One arginine on a helix of the target draws attention from both chains of this antibody. In the starting model, hydrophobic side chains lie against it, a serine and a tyrosine hydrogen-bond to it, and a glutamate pairs with its charge. It belongs to a Caudoviricetes protein annotated as L-ribulose-5-phosphate 3-epimerase, of which our sequence may be a single domain.

Target: MEIKEFIFINKSKINARLENALNSLDFHYNVNDVYKINKSHFRTIRNVGNYTIDLFFKLREEMPKEKTDSVVDYVVNQFKERSKRGIEKYGTTLQENNTDDFLQHFKEELMDAILYIQKLQSMKK

Starting antibody Fv: VH: QVQLVQSGAEVKKPGASVKVSCKASGYTFTSYIINWVRQAPGQGLEWMGLIAPNLGIGNYAQKLQGRVTMTTDTSTSTAYMELRSLRSDDTAVYYCAREDDLSFFEYWGQGTLVTVSS VL: DIQMTQSPSSLSASVGDRVTITCKASQNIYKYLGWYQQKPGKAPKRLIYSASTLSSGVPSRFSGSGSGTEFTLTISNLQPEDFATYYCQQIFGYPFTFGQGTKLEIK

The predicted pose of the binder on its target:
Amino acid sequence: MEIKEFIFINKSKINARLENALNSLDFHYNVNDVYKINKSHFRTIRNVGNYTIDLFFKLREEMPKEKTDSVVDYVVNQFKERSKRGIEKYGTTLQENNTDDFLQHFKEELMDAILYIQKLQSMKK
Amino acid sequence: QVQLVQSGAEVKKPGASVKVSCKASGYTFTSYIINWVRQAPGQGLEWMGLIAPNLGIGNYAQKLQGRVTMTTDTSTSTAYMELRSLRSDDTAVYYCAREDDLSFFEYWGQGTLVTVSS
Amino acid sequence: DIQMTQSPSSLSASVGDRVTITCKASQNIYKYLGWYQQKPGKAPKRLIYSASTLSSGVPSRFSGSGSGTEFTLTISNLQPEDFATYYCQQIFGYPFTFGQGTKLEIK
Repeated sequence: MEIKEFIFINKSKINARLENALNSLDFHYNVNDVYKINKSHFRTIRNVGNYTIDLFFKLREEMPKEKTDSVVDYVVNQFKERSKRGIEKYGTTLQENNTDDFLQHFKEELMDAILYIQKLQSMKK
Repeated sequence: QVQLVQSGAEVKKPGASVKVSCKASGYTFTSYIINWVRQAPGQGLEWMGLIAPNLGIGNYAQKLQGRVTMTTDTSTSTAYMELRSLRSDDTAVYYCAREDDLSFFEYWGQGTLVTVSS
Repeated sequence: DIQMTQSPSSLSASVGDRVTITCKASQNIYKYLGWYQQKPGKAPKRLIYSASTLSSGVPSRFSGSGSGTEFTLTISNLQPEDFATYYCQQIFGYPFTFGQGTKLEIK
């Protein structure tokens, strides 16, 4: 996404200091893609402090994601929720748990995955 | 372990220059900003400026513009601060400090005493 | 420049006491504030960042609070190793300014 497009989309949330900083980055660093901007680019601009830098990265993170596979997004969120529930239930992360049989656990996860696939296929007559 | 190890104490005459080194270890040197802070005897802390090692570009406190240069050598993971045209009120302990991901100064060098006297 | 004003400049307290140190910013700095401890001949050590988040390895008797223009460092159940000078620092904008310091002395 180009800097000018980003500024236009976020016009109601962006302040003049951030807008001026973004417009100057193309001139000084030949950086026009907002996803290639890093904190160091801003650090060299005298009047751009941490509030303005954090505002940029917040707004960039809040941008609508490019078209993505909604099935992939759903699965990613399921992994996050599964990790959260595991921490709540067992008081530990997978990294820290050395008492479970991980080979059996992995087998069980694969079996569940196959069952979900079969269910989805059965719904597609 | 993150460590910042600074060069030893220096005694200089007014009008001379000093260059303090800060050798970083335990992390990817080009990924983090180095700030420089000084402290005159019995006084508080004063921010001098910063250097972005990946870009080789600094941002200096306005009162020091024209007298200070901050540089890096990425091959040795070392940051440098040079202060020119020294005056007696430049007598201070000079610190380098590395930012964390939230830009706060997490790791500090041990300090370098620079004494400016005739 | 954003001025950071600490109070008190010094105080005396006993082991086991609870003390508070305040830091006032000349403008809104949101939560862009850190607290540092410095002992004689040593570099500053970060205690608190983002106004209230405790740094790793810092005892829980240290706490920070506030936002905007007023901030407080509280030290509960003072220990002998807590007698030092404390600084606040804003990182909202350049130059990154420190408070003048608060010297905490044993009574």

All structures and binding effects here come from computation, not measurement. H: and L: mark the binder's heavy and light chains, while target residues, like that arginine, Arg43, have no prefix. Numbering runs sequentially along each chain.

## Round 1: Aspartate in CDR-L1

Carrying aspartate in place of L:Tyr32, the antibody is predicted to be a far weaker binder than the starting design, which remains the current lead. The tyrosine rests against Asn50, Tyr51 and Asp54 and hydrogen-bonds to Asp54. The variant cannot be placed reliably on the target, but aspartate plausibly sacrifices the ring's packing while setting one negative charge beside another.

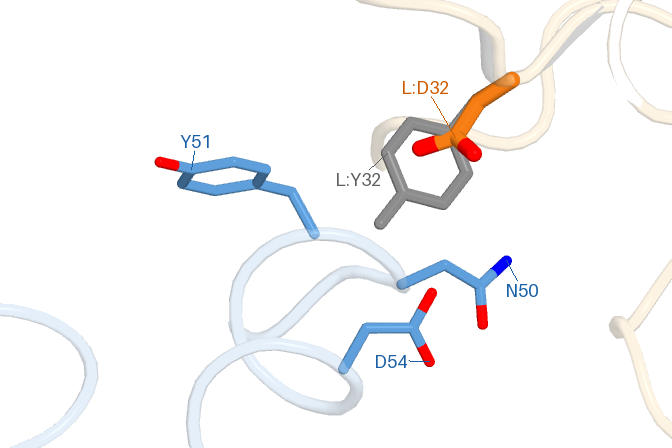
Aspartate (orange) in place of L:Tyr32 (gray), overlaid on the earlier pose, with target residues Asn50, Tyr51 and Asp54 in blue. Each close-up shows one of several predicted models, with close polar atoms joined by dashes; the text follows the consensus of the predictions, so the two can differ.

## Round 2: Tryptophan and methionine

With tryptophan in place of H:Glu99 and methionine in place of L:Tyr32, the antibody is expected to bind far less avidly, so neither is kept. No trustworthy complex emerges. Tryptophan cannot reproduce the glutamate's salt bridge to Arg43, and methionine lacks the tyrosine's ring and hydroxyl. Either loss could be responsible, or both.

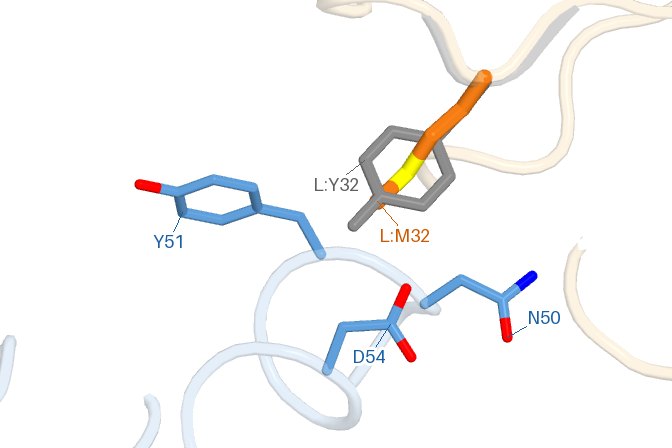
Methionine in place of L:Tyr32, overlaid on the earlier pose beside the target's Asn50, Tyr51 and Asp54.

## Round 3: Proline in CDR-L3

For the variant with proline in place of L:Ile91, we'd expect binding to be far weaker than the current lead's, and it is dropped. The isoleucine hydrogen-bonds to Asn50 through its backbone. Proline restricts backbone geometry and may distort the loop, though the variant's pose is too uncertain to tell.

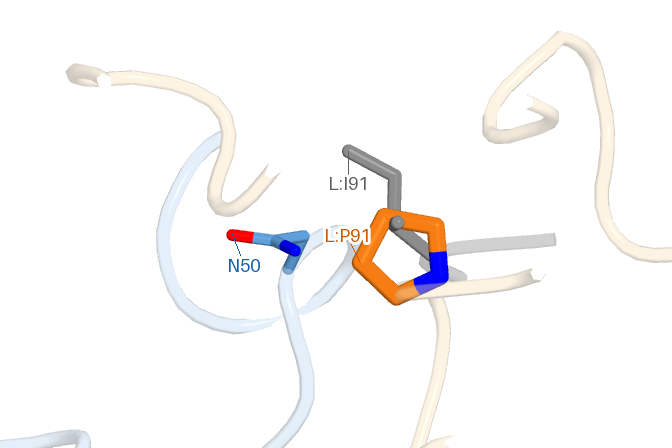
Proline in place of L:Ile91, with the target's Asn50.

## Round 4: Two positive charges

The predicted consequence of arginine in place of L:Tyr30 and lysine in place of L:Tyr32 is greatly weakened binding, so the starting design stays. Both tyrosines lean on the target's Tyr51, and without them no convincing pose appears. Lysine might seem a natural partner for Asp54, but flexible, charged side chains apparently cannot stand in for this pair of rings.

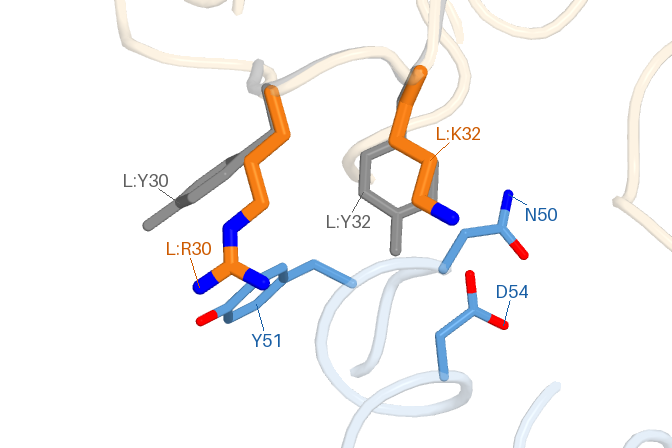
Arginine in place of L:Tyr30 and lysine in place of L:Tyr32, overlaid on the earlier pose near the target's Asn50, Tyr51 and Asp54.

## Round 5: Amide to acid

As a variant of the current lead, the design with aspartate in place of H:Asn54 is predicted to be a stronger binder, and it takes over. Both residues hydrogen-bond to Ser40. Aspartate is nearly the same shape, and its charge may make it a better acceptor on this lysine- and arginine-bearing helix. Elsewhere, L:Tyr94 gains a hydrogen bond to the Arg43 backbone and stops resting against Arg46.

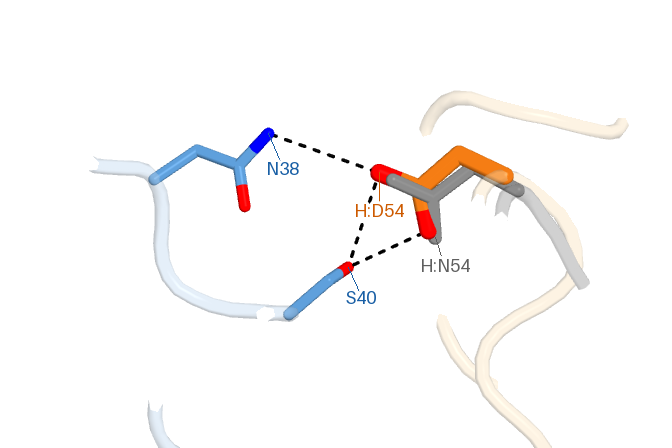
Aspartate in place of H:Asn54, with the target's Asn38 and Ser40.

## Round 6: Ring to amide

Relative to the current lead, the design with glutamine in place of L:Phe92 is predicted to bind better, and it is carried forward. The backbone-to-backbone hydrogen bond with Asn50 survives, while packing against Tyr51 gives way to a hydrogen bond with that residue's backbone. This suggests the spot suits a polar side chain long enough to reach the target's main chain.

Meanwhile, L:Phe96 settles against Arg43 as H:Leu50 loses that contact. Hydrogen bonds from H:Tyr60 to Arg46 and from H:Ser103 to Asn50 also disappear.

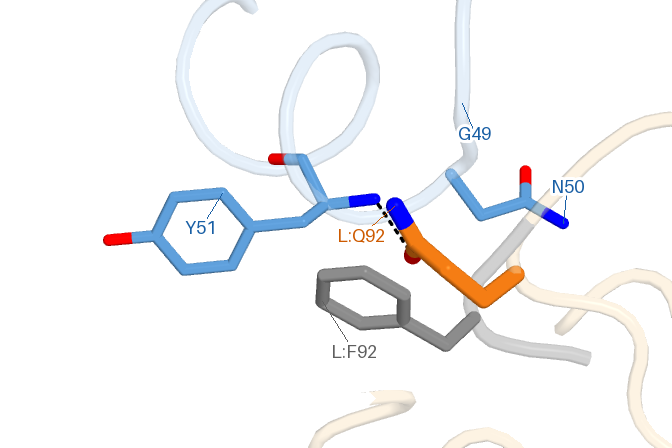
Glutamine in place of L:Phe92, alongside the target's Gly49, Asn50 and Tyr51.

## Round 7: Proline with a new neighbor

Carrying proline in place of L:Ile91, now next to L:Gln92, the antibody is modelled as a weaker binder than the current lead, so isoleucine stays. This time the model shows the backbone hydrogen bond to Asn50 intact. H:Ser103 even regains its bond to Asn50, and L:Gln92 adds contacts with Gly49 and Asn50. These contacts don't explain the decline, though loop strain is a possibility.

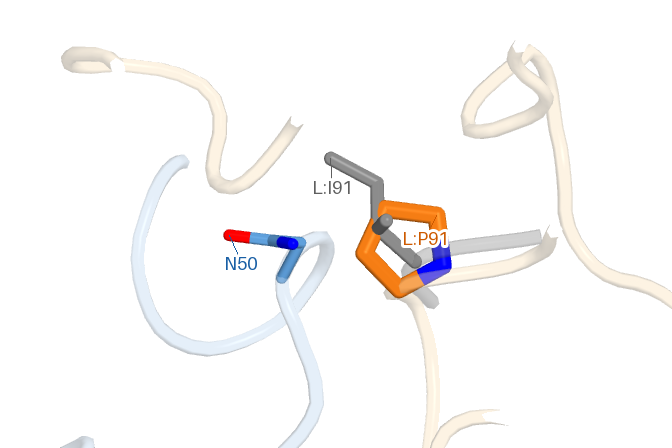
Proline in place of L:Ile91, next to the target's Asn50.

## Round 8: Glutamate and glutamine

With glutamate in place of H:Ser31 and glutamine in place of L:Tyr94, the antibody is expected to bind more avidly, and it becomes the current lead. Neither H:Ser31 nor its replacement makes lasting contact with the target. L:Gln94 keeps the hydrogen bond to the Arg43 backbone but gives up the one to its side chain. L:Gln92 now nestles against Gly49, and H:Gln62 loses a hydrogen bond to Arg46.

Nothing here clearly accounts for the gain. Extra negative charge might complement this basic site from a distance, but neither substitution is tested alone.

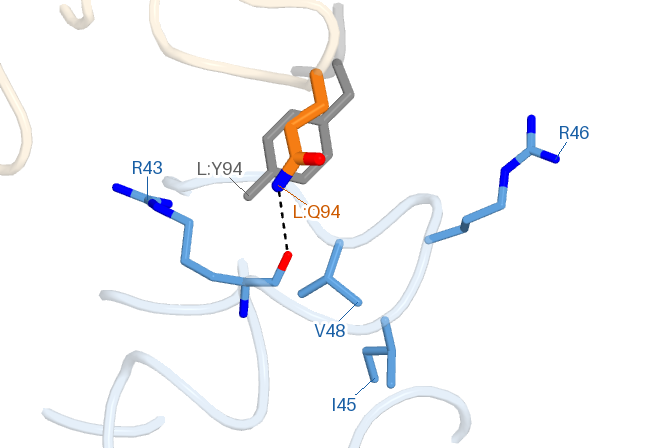
Glutamine in place of L:Tyr94, with the target's Arg43, Ile45, Arg46 and Val48.

## Round 9: A moved branch and a hydroxyl

For the variant with isoleucine in place of H:Leu55 and tyrosine in place of L:Phe96, we'd expect binding on par with the current lead's. Neither is adopted. Isoleucine still touches Ser40 but exchanges His41 for Thr44. Tyrosine keeps the ring against Arg43 and adds a hydrogen bond to it, while H:Asn59 loses its bond to the Arg43 backbone. These look like even trades.

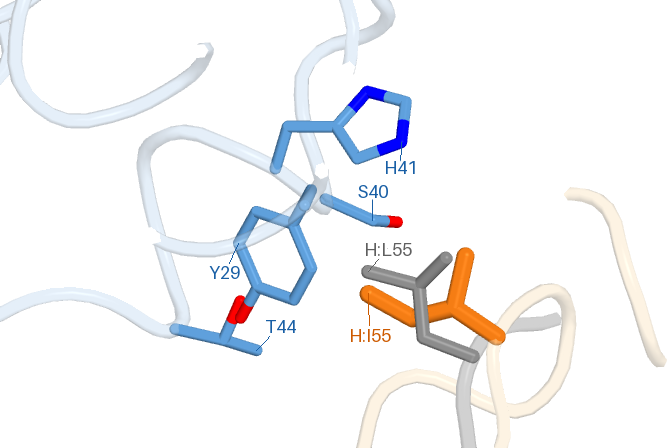
Isoleucine in place of H:Leu55, among the target's Tyr29, Ser40, His41 and Thr44.

## Round 10: Glycine and valine

The expected consequence of glycine in place of H:Ser103 and valine in place of L:Gln92 is sharply weakened binding, and the pair is discarded. Serine hydrogen-bonds to Lys39 and Arg43, which glycine only grazes. Valine retains the backbone bond with Asn50 but loses glutamine's contacts with Gly49 and Tyr51. Removing polar side chains likely explains the drop, although their shares cannot be separated.

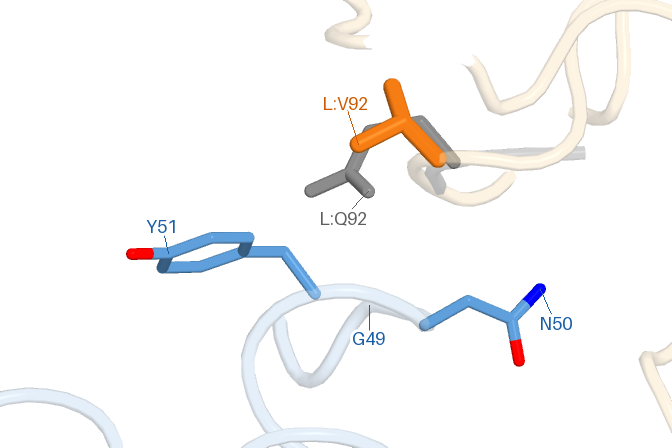
Valine in place of L:Gln92, beside the target's Gly49, Asn50 and Tyr51.

## Round 11: Lysine in CDR-H2

As a variant of the current lead, the design with lysine in place of H:Ile57 is predicted to be about as effective a binder, and it is not taken up. Both side chains lie against Tyr29 and Thr44. Lysine's hydrocarbon stem presumably does the isoleucine's job, with no evident benefit from the charge.

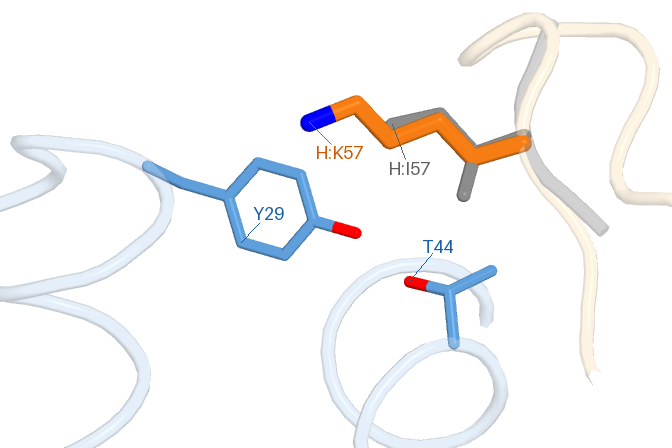
Lysine in place of H:Ile57, with the target's Tyr29 and Thr44.

## Round 12: The hydroxyl alone

Relative to the current lead, the design with tyrosine in place of L:Phe96 is computed to bind about the same, so phenylalanine stays. As in round 9, the ring remains against Arg43, and a new hydrogen bond to it arrives as the one from H:Asn59 departs. The two may simply cancel.

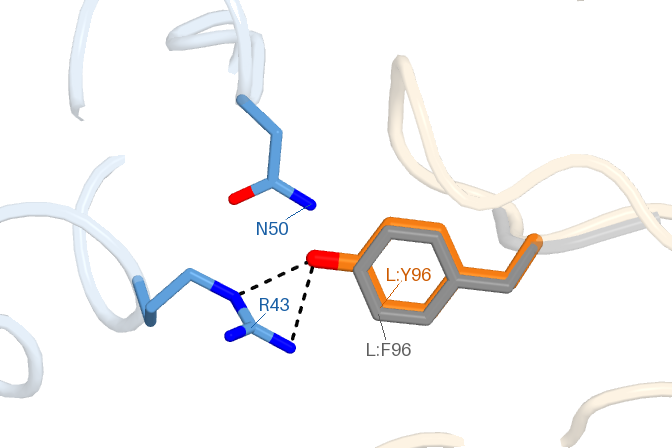
Tyrosine in place of L:Phe96, near the target's Arg43 and Asn50.

## Round 13: Serine in CDR-L3

Carrying serine in place of L:Gly93, the antibody is expected to bind much like the current lead, which is retained. Either residue merely brushes Gly49, so a small side chain seems to fit without adding anything useful.

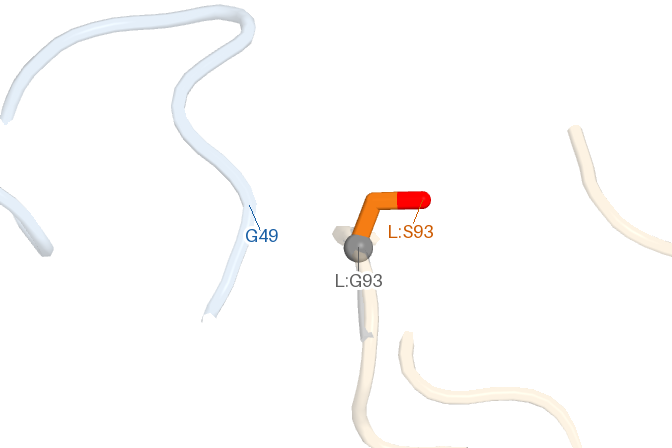
Serine in place of L:Gly93, with the target's Gly49.

## Round 14: Amide to ring

With phenylalanine back in place of L:Gln92, the antibody is predicted to bind less avidly, so glutamine is kept. The backbone bond with Asn50 persists, the ring again meets Tyr51, and H:Ser103 recovers its bond to Asn50. Gone are the Gly49 contact and the hydrogen bond to the Tyr51 backbone. Together with round 6, this suggests that glutamine's contacts are worth more here than aromatic packing.

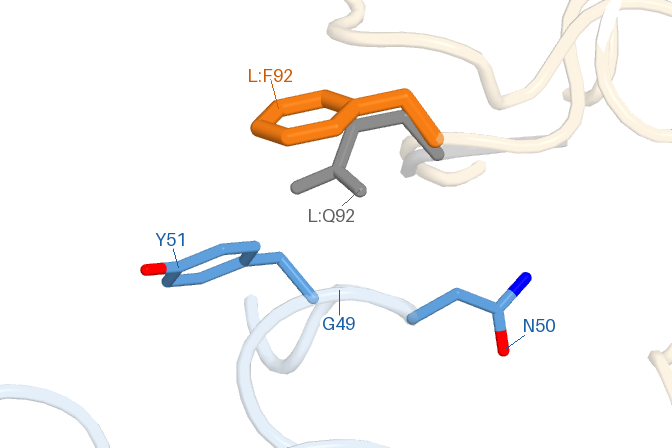
Phenylalanine in place of L:Gln92, alongside the target's Gly49, Asn50 and Tyr51.

## What the target wants

The best design overall comes from round 8 and carries H:Glu31, H:Asp54, L:Gln92 and L:Gln94. It is predicted to bind far better than the start, with moderate confidence in the modelled interface.

Final design: VH: QVQLVQSGAEVKKPGASVKVSCKASGYTFTEYIINWVRQAPGQGLEWMGLIAPDLGIGNYAQKLQGRVTMTTDTSTSTAYMELRSLRSDDTAVYYCAREDDLSFFEYWGQGTLVTVSS VL: DIQMTQSPSSLSASVGDRVTITCKASQNIYKYLGWYQQKPGKAPKRLIYSASTLSSGVPSRFSGSGSGTEFTLTISNLQPEDFATYYCQQIQGQPFTFGQGTKLEIK

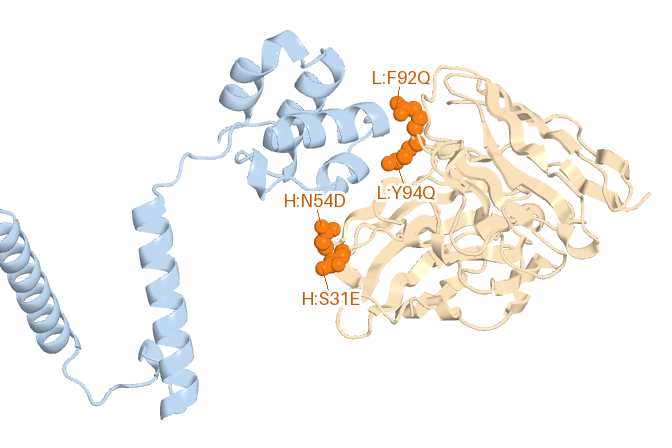
The whole final complex, with the target pale blue, the binder pale orange and side chains that differ from the start as orange spheres.

The predictions favor a binder that surrounds Arg43. H:Glu99 supplies the opposite charge, H:Ile33 and L:Phe96 provide packing, H:Ser103 bonds to both Arg43 and Lys39, and the amide-bearing H:Asn59 and L:Gln94 hold the arginine's backbone. Nearby, an acid is preferred: H:Asp54 bonds to both Asn38 and Ser40 in the final model. Around the target's Asn50, Tyr51 and Asp54, the favored arrangement combines the rings of L:Tyr30 and L:Tyr32 with the polar reach of L:Gln92.

There appears to be latitude at H:Leu55, H:Ile57, L:Gly93 and L:Phe96, where the replacements tried change little. The predictions argue against proline at L:Ile91, phenylalanine at L:Gln92 and giving up L:Tyr32. They also suggest keeping H:Glu99, H:Ser103 and L:Tyr30, although that evidence comes only from paired substitutions.